Redesigning a nanobody against the phosphocarrier protein HPr

The target, bacterial HPr: MAYSDKDISKDAVIVNELGLHARSAAKIAEVARHAKSNVWIIKGSEKVDAKSIIDMLTLGCTKGSNITIKIDCQPDIEVLDRIVRLVESGFGE

The starting nanobody: QLQLVESGGGLVQAGGSMRLSCAASRNIDGILLGWHRQAPGKQRELVAKIFEDLIAYADSVKGRFTISRDNTKNTVYLQMNSLKVEDTAVYYCAALDPTINKRYWGQGTQVTVSS

The site centered on a helix of HPr bearing hydrophobic I54 and L57, acidic D55 and polar T58, followed by a loop containing G60. Both chains are numbered sequentially, without an antibody scheme. Substitutions always belong to the binder, and the residues they touch belong to HPr. All structures and outcomes were computed, and none was measured experimentally.

The first variant combined L32Y, K49F and L54W. In CDR1, L32 had rested against target L57. In CDR2, L54 had touched target I53 and I54, while K49 had touched I54, formed a salt bridge with D55 and hydrogen-bonded to T58. The set was predicted to disfavor binding strongly. No reliable pose emerged, so the cause was uncertain, although phenylalanine cannot make lysine's polar bonds.

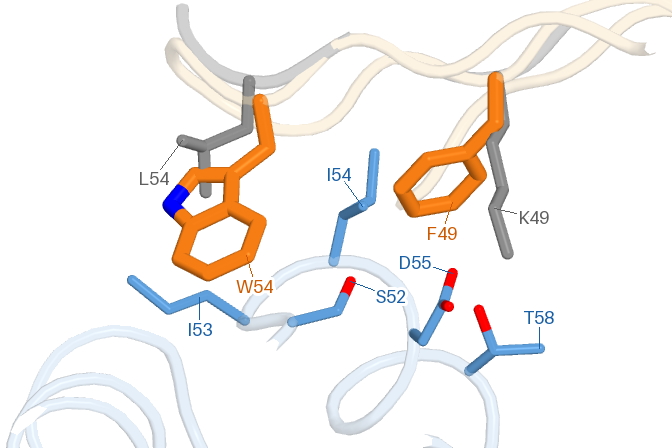
K49F and L54W are overlaid on the earlier pose, with old side chains gray, new ones orange and target residues, including I54, D55 and T58, blue. Each close-up shows one of several predicted models, with close polar atoms joined by dashes; some don't hold up in repeat predictions, and the text doesn't count them.

K102E reversed the charge of a CDR3 residue with no stable contact with HPr. In the model, it appeared to leave the nanobody better at binding, and it was kept. Glutamate made no stable contact either, so the contacts did not explain the gain.

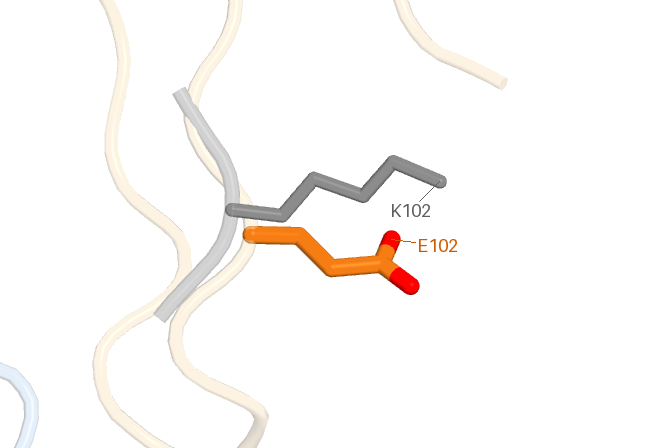
K102E is shown with no target residue near enough to draw.

Next came L32Y, L96Y and P98Q. Binder L32 and P98 had touched target L57, and L96 in CDR3 had touched T58. Predicted binding trailed far behind that of the best design so far. The variant could not be placed reliably; crowding by two tyrosines was one possible cause.

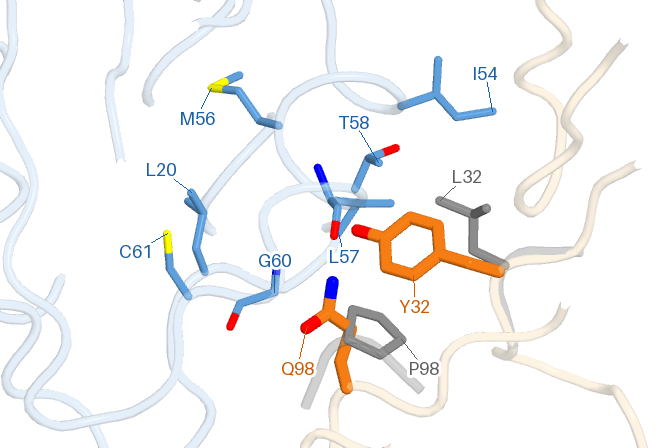
L32Y and P98Q are overlaid on the earlier pose near target I54, L57 and T58.

I100T altered a CDR3 residue that only grazed target T62. Set against the best design so far, it performed better in the prediction and was carried forward with K102E. Threonine also just grazed T62, leaving the gain unexplained by contacts, though a polar side chain may suit the interface's edge.

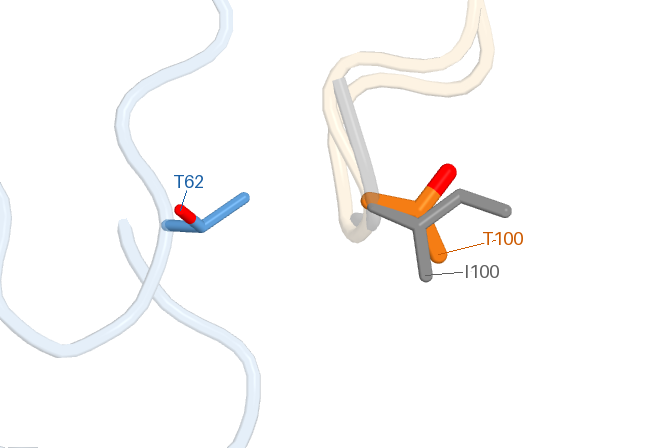
I100T is shown beside target T62.

L96V shortened the side chain lying against target T58. The substitution was predicted to disfavor binding. Valine held no stable contact, probably because it could not reach the helix in this pose.

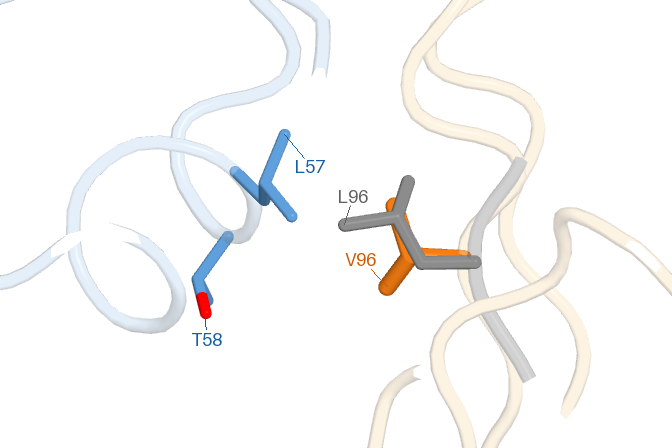
L96V is shown with target L57 and T58.

N101A removed the amide from a CDR3 residue touching target G60. In the model, this left the nanobody worse at binding. Alanine still touched G60, so the contacts offered no clear reason.

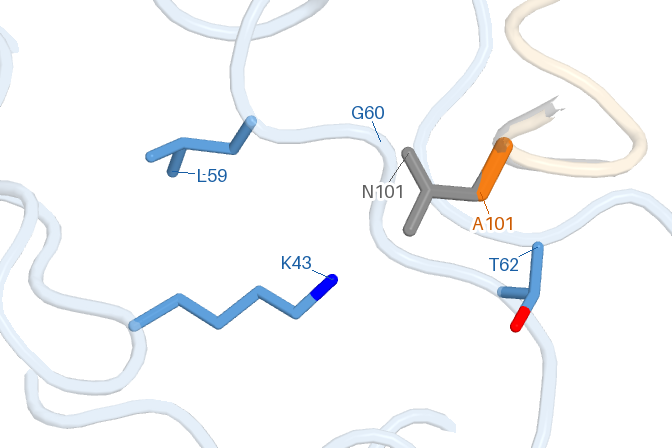
N101A is shown with target K43, L59, G60 and T62.

L96H put a polar ring in place of the leucine against target T58. Computed binding fell far short of the best design so far. Histidine kept that contact, while binder L32 moved from target L57 to I54. The ring may have fitted poorly and disturbed the neighboring packing.

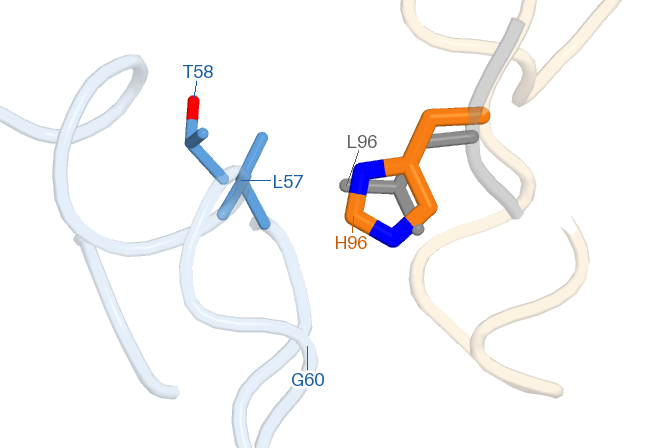
L96H is shown with target L57, T58 and G60.

K49R preserved the positive charge of the residue engaging target I54, D55 and T58. It was predicted to underperform the best design so far by a wide margin. Arginine lay against I54 and T58 but lost both the salt bridge and the hydrogen bond. Charge alone was apparently insufficient without suitable geometry.

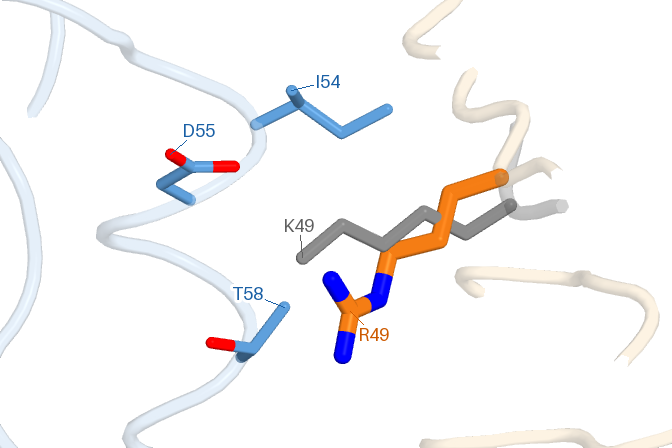
K49R is shown with target I54, D55 and T58.

I50F, L54E and P98F were tried together. Binder I50 had brushed target I54, L54 had touched I53 and I54, and P98 had touched L57. The combination weighed heavily against binding in the model and gave no dependable pose. Placing a charge beside two isoleucines may have contributed, but that change was not isolated.

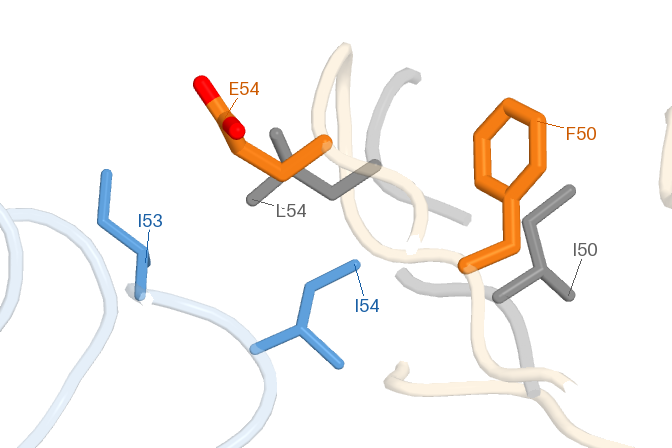
L54E and I50F are shown with target I53 and I54.

R103N replaced the CDR3 arginine that hydrogen-bonded to the backbone of target T58. The modeled nanobody appeared much worse at binding. Asparagine made no lasting contact, probably being too short to reach that backbone.

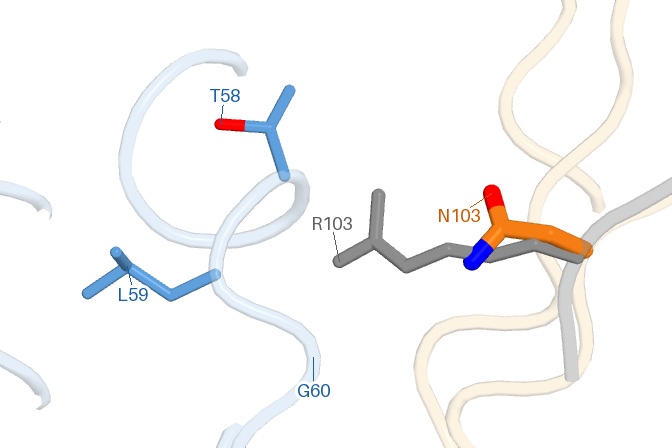
R103N is shown with target T58, L59 and G60.

I50Y enlarged a CDR2 residue that only brushed target I54. Predicted binding lagged far behind that of the best design so far. No trustworthy pose was available to explain this, though an aromatic ring here might distort CDR2.

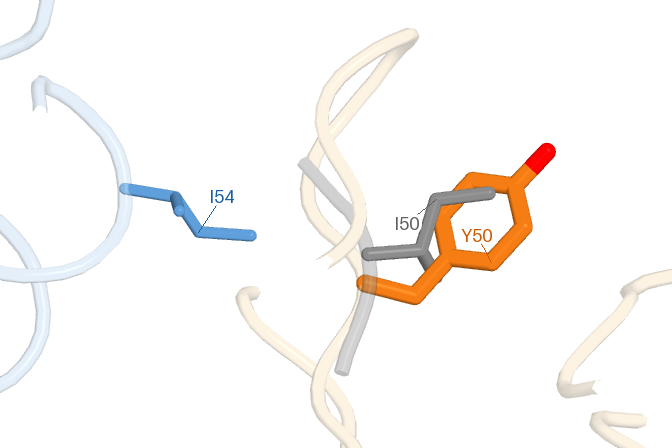
I50Y is shown beside target I54.

The next variant combined K49R, L96V and N101A. Binder K49 had engaged target I54, D55 and T58, L96 had touched T58, and N101 had touched G60. The set was predicted to outperform the best design so far, and all three substitutions were kept, although each had lost ground alone.

The pose had shifted. Binder R49 now formed the salt bridge with target D55 while touching I54 and T58, V96 reached L57 and T58, and A101 met L20 and H21. Elsewhere, binder L32 gained contact with target I54, framework Q43 met target S45, and binder P98 formed a backbone-to-backbone hydrogen bond with target A22. In exchange, binder F51 left target A22 and L57, and binder L54 left target I53. Side chains that fitted the old pose poorly seemed to suit the new one together.

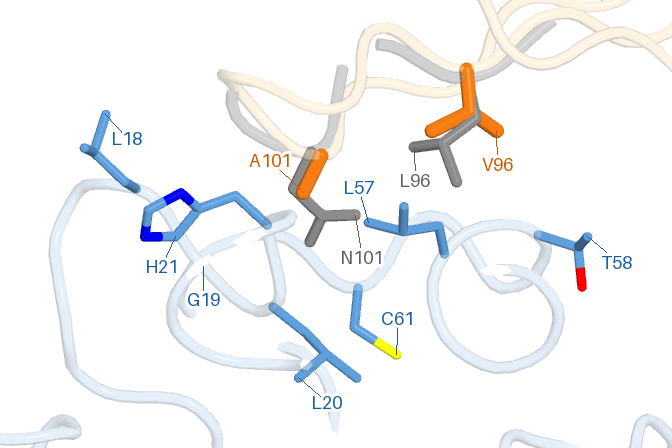
N101A and L96V are shown near target L20, H21, L57 and T58, with the old binder overlaid on the new pose.

L32M, L54M and R103L followed. Binder L32 now lay against target I54, L57 and T58, and binder L54 against I54. R103, though near the like charge of target K43, formed a salt bridge with E46, touched L59 and hydrogen-bonded to the backbones of T58 and L59. The set was predicted to disfavor binding greatly. The pose was unresolved, but losing arginine's polar bonds was a plausible contributor.

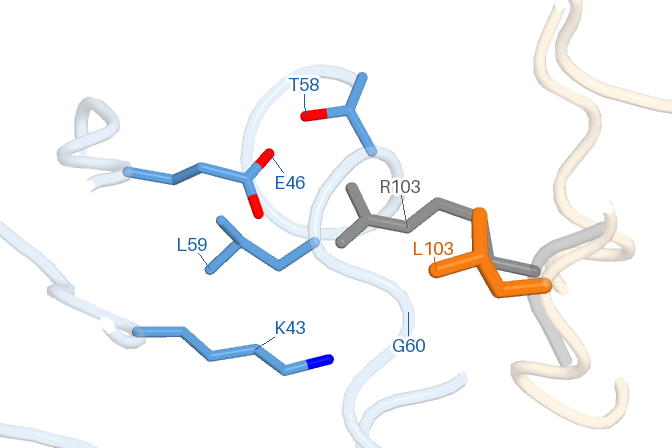
R103L is overlaid on the earlier pose near target K43, E46, T58 and L59.

Another variant carried R49F, T100L and A101F. R49 had paired with target D55, T100 had skimmed L18, H21 and T62, and A101 had touched L20 and H21. In the model, the nanobody became far worse at binding and had no reliable placement. Removing the salt bridge or crowding the target loop could have been responsible.

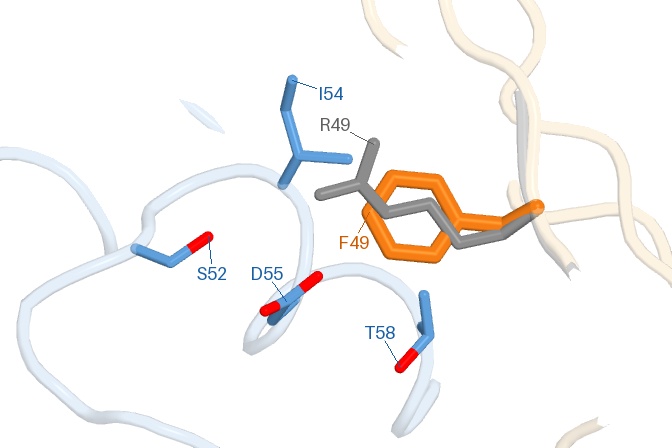
R49F is overlaid on the earlier pose near target I54, D55 and T58.

F51G, T99A and R103W came next. F51 had rested on target I54, T99 had skimmed L18 and H21, and R103 had bonded to E46, T58 and L59. Expected binding fell far below that of the best design so far. Without a credible pose the cause remained open, though glycine offers no side chain for packing and tryptophan cannot form a salt bridge.

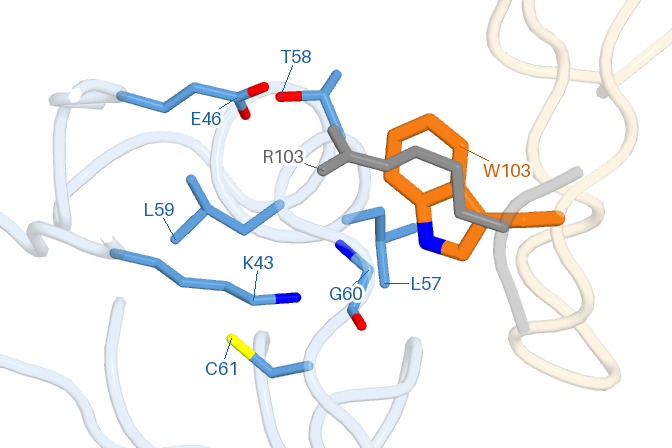
R103W is shown with target residues including K43, E46, T58 and L59.

L32Q, L54Y and T100L were then combined. Binder L32 had touched target I54, L57 and T58, L54 had touched I54, and T100 had made only glancing contacts. This set was predicted to underperform the best design so far severely. Its pose was uncertain, but polar glutamine may have been a poor partner for the helix's hydrophobic face.

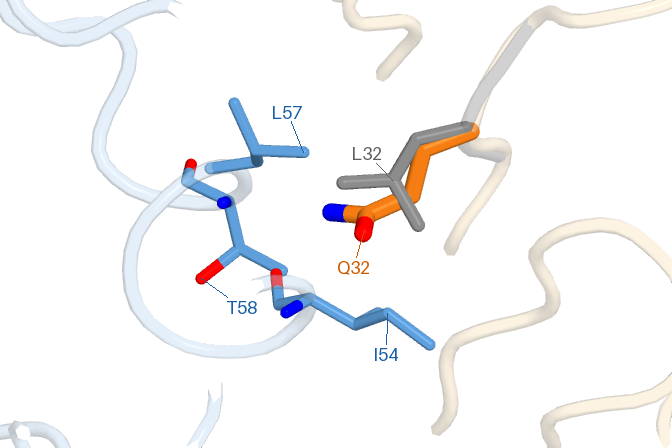
L32Q is overlaid on the earlier pose near target I54, L57 and T58.

L54Y alone replaced the leucine against target I54. It was predicted to disfavor binding, though less than the preceding set. Tyrosine kept its contact, and binder L46 and P98 gained contacts with target T58 and L57, respectively. However, binder L32 lost target I54, R49 lost T58, and V96 lost L57, suggesting that the larger ring unsettled packing along the helix.

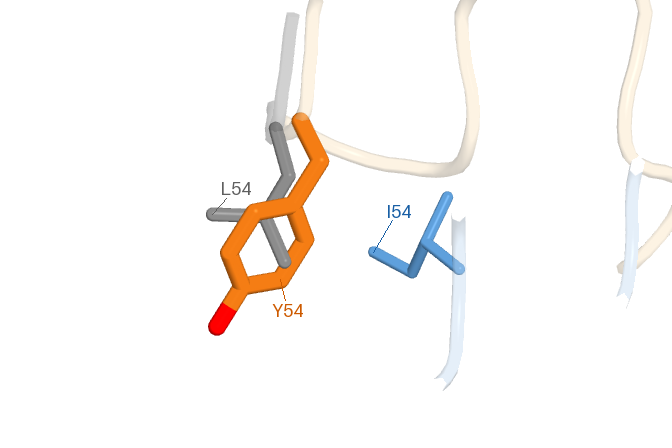
L54Y is shown beside target I54.

The best design overall carried K49R, L96V, I100T, N101A and K102E. It was predicted to bind far better than the starting nanobody, and its interface was modeled with confidence.

Its sequence: QLQLVESGGGLVQAGGSMRLSCAASRNIDGILLGWHRQAPGKQRELVARIFEDLIAYADSVKGRFTISRDNTKNTVYLQMNSLKVEDTAVYYCAAVDPTTAERYWGQGTQVTVSS

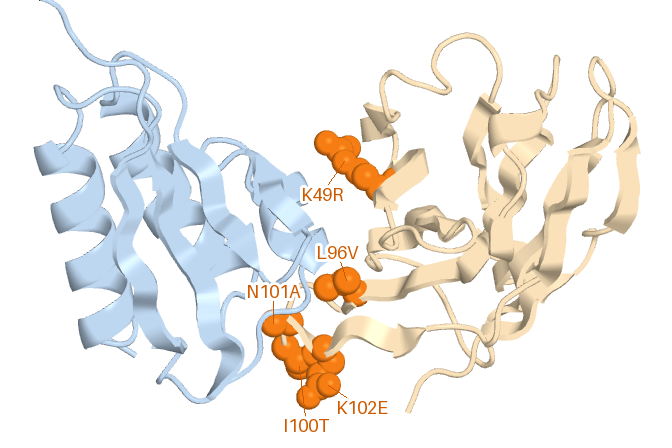
The final complex is shown with HPr pale blue, the binder pale orange and side chains that differ from the start as orange spheres.

The predictions favored a binder that covered target I54, L57 and T58 with hydrophobic side chains: leucines at binder positions 32 and 54, phenylalanine at 51 and an aliphatic residue at 96. They also favored long, positive side chains at 49, to pair with target D55, and at 103, where arginine reached target E46 and the backbone of T58 and L59. In the final pose, binder P98 and the small A101 extended the interface to target L20, H21 and A22. Threonine at 100 and glutamate at 102 were preferred despite little or no contact.

The models argued against histidine at binder position 96, tyrosine at 50 or 54, and giving up arginine at 103. Every variant that introduced an aromatic residue fared worse, although many carried other changes too. They favored R49, V96 and A101 as a group and disfavored each singly, so a side chain for this site is best judged together with its neighbors and the pose they produce.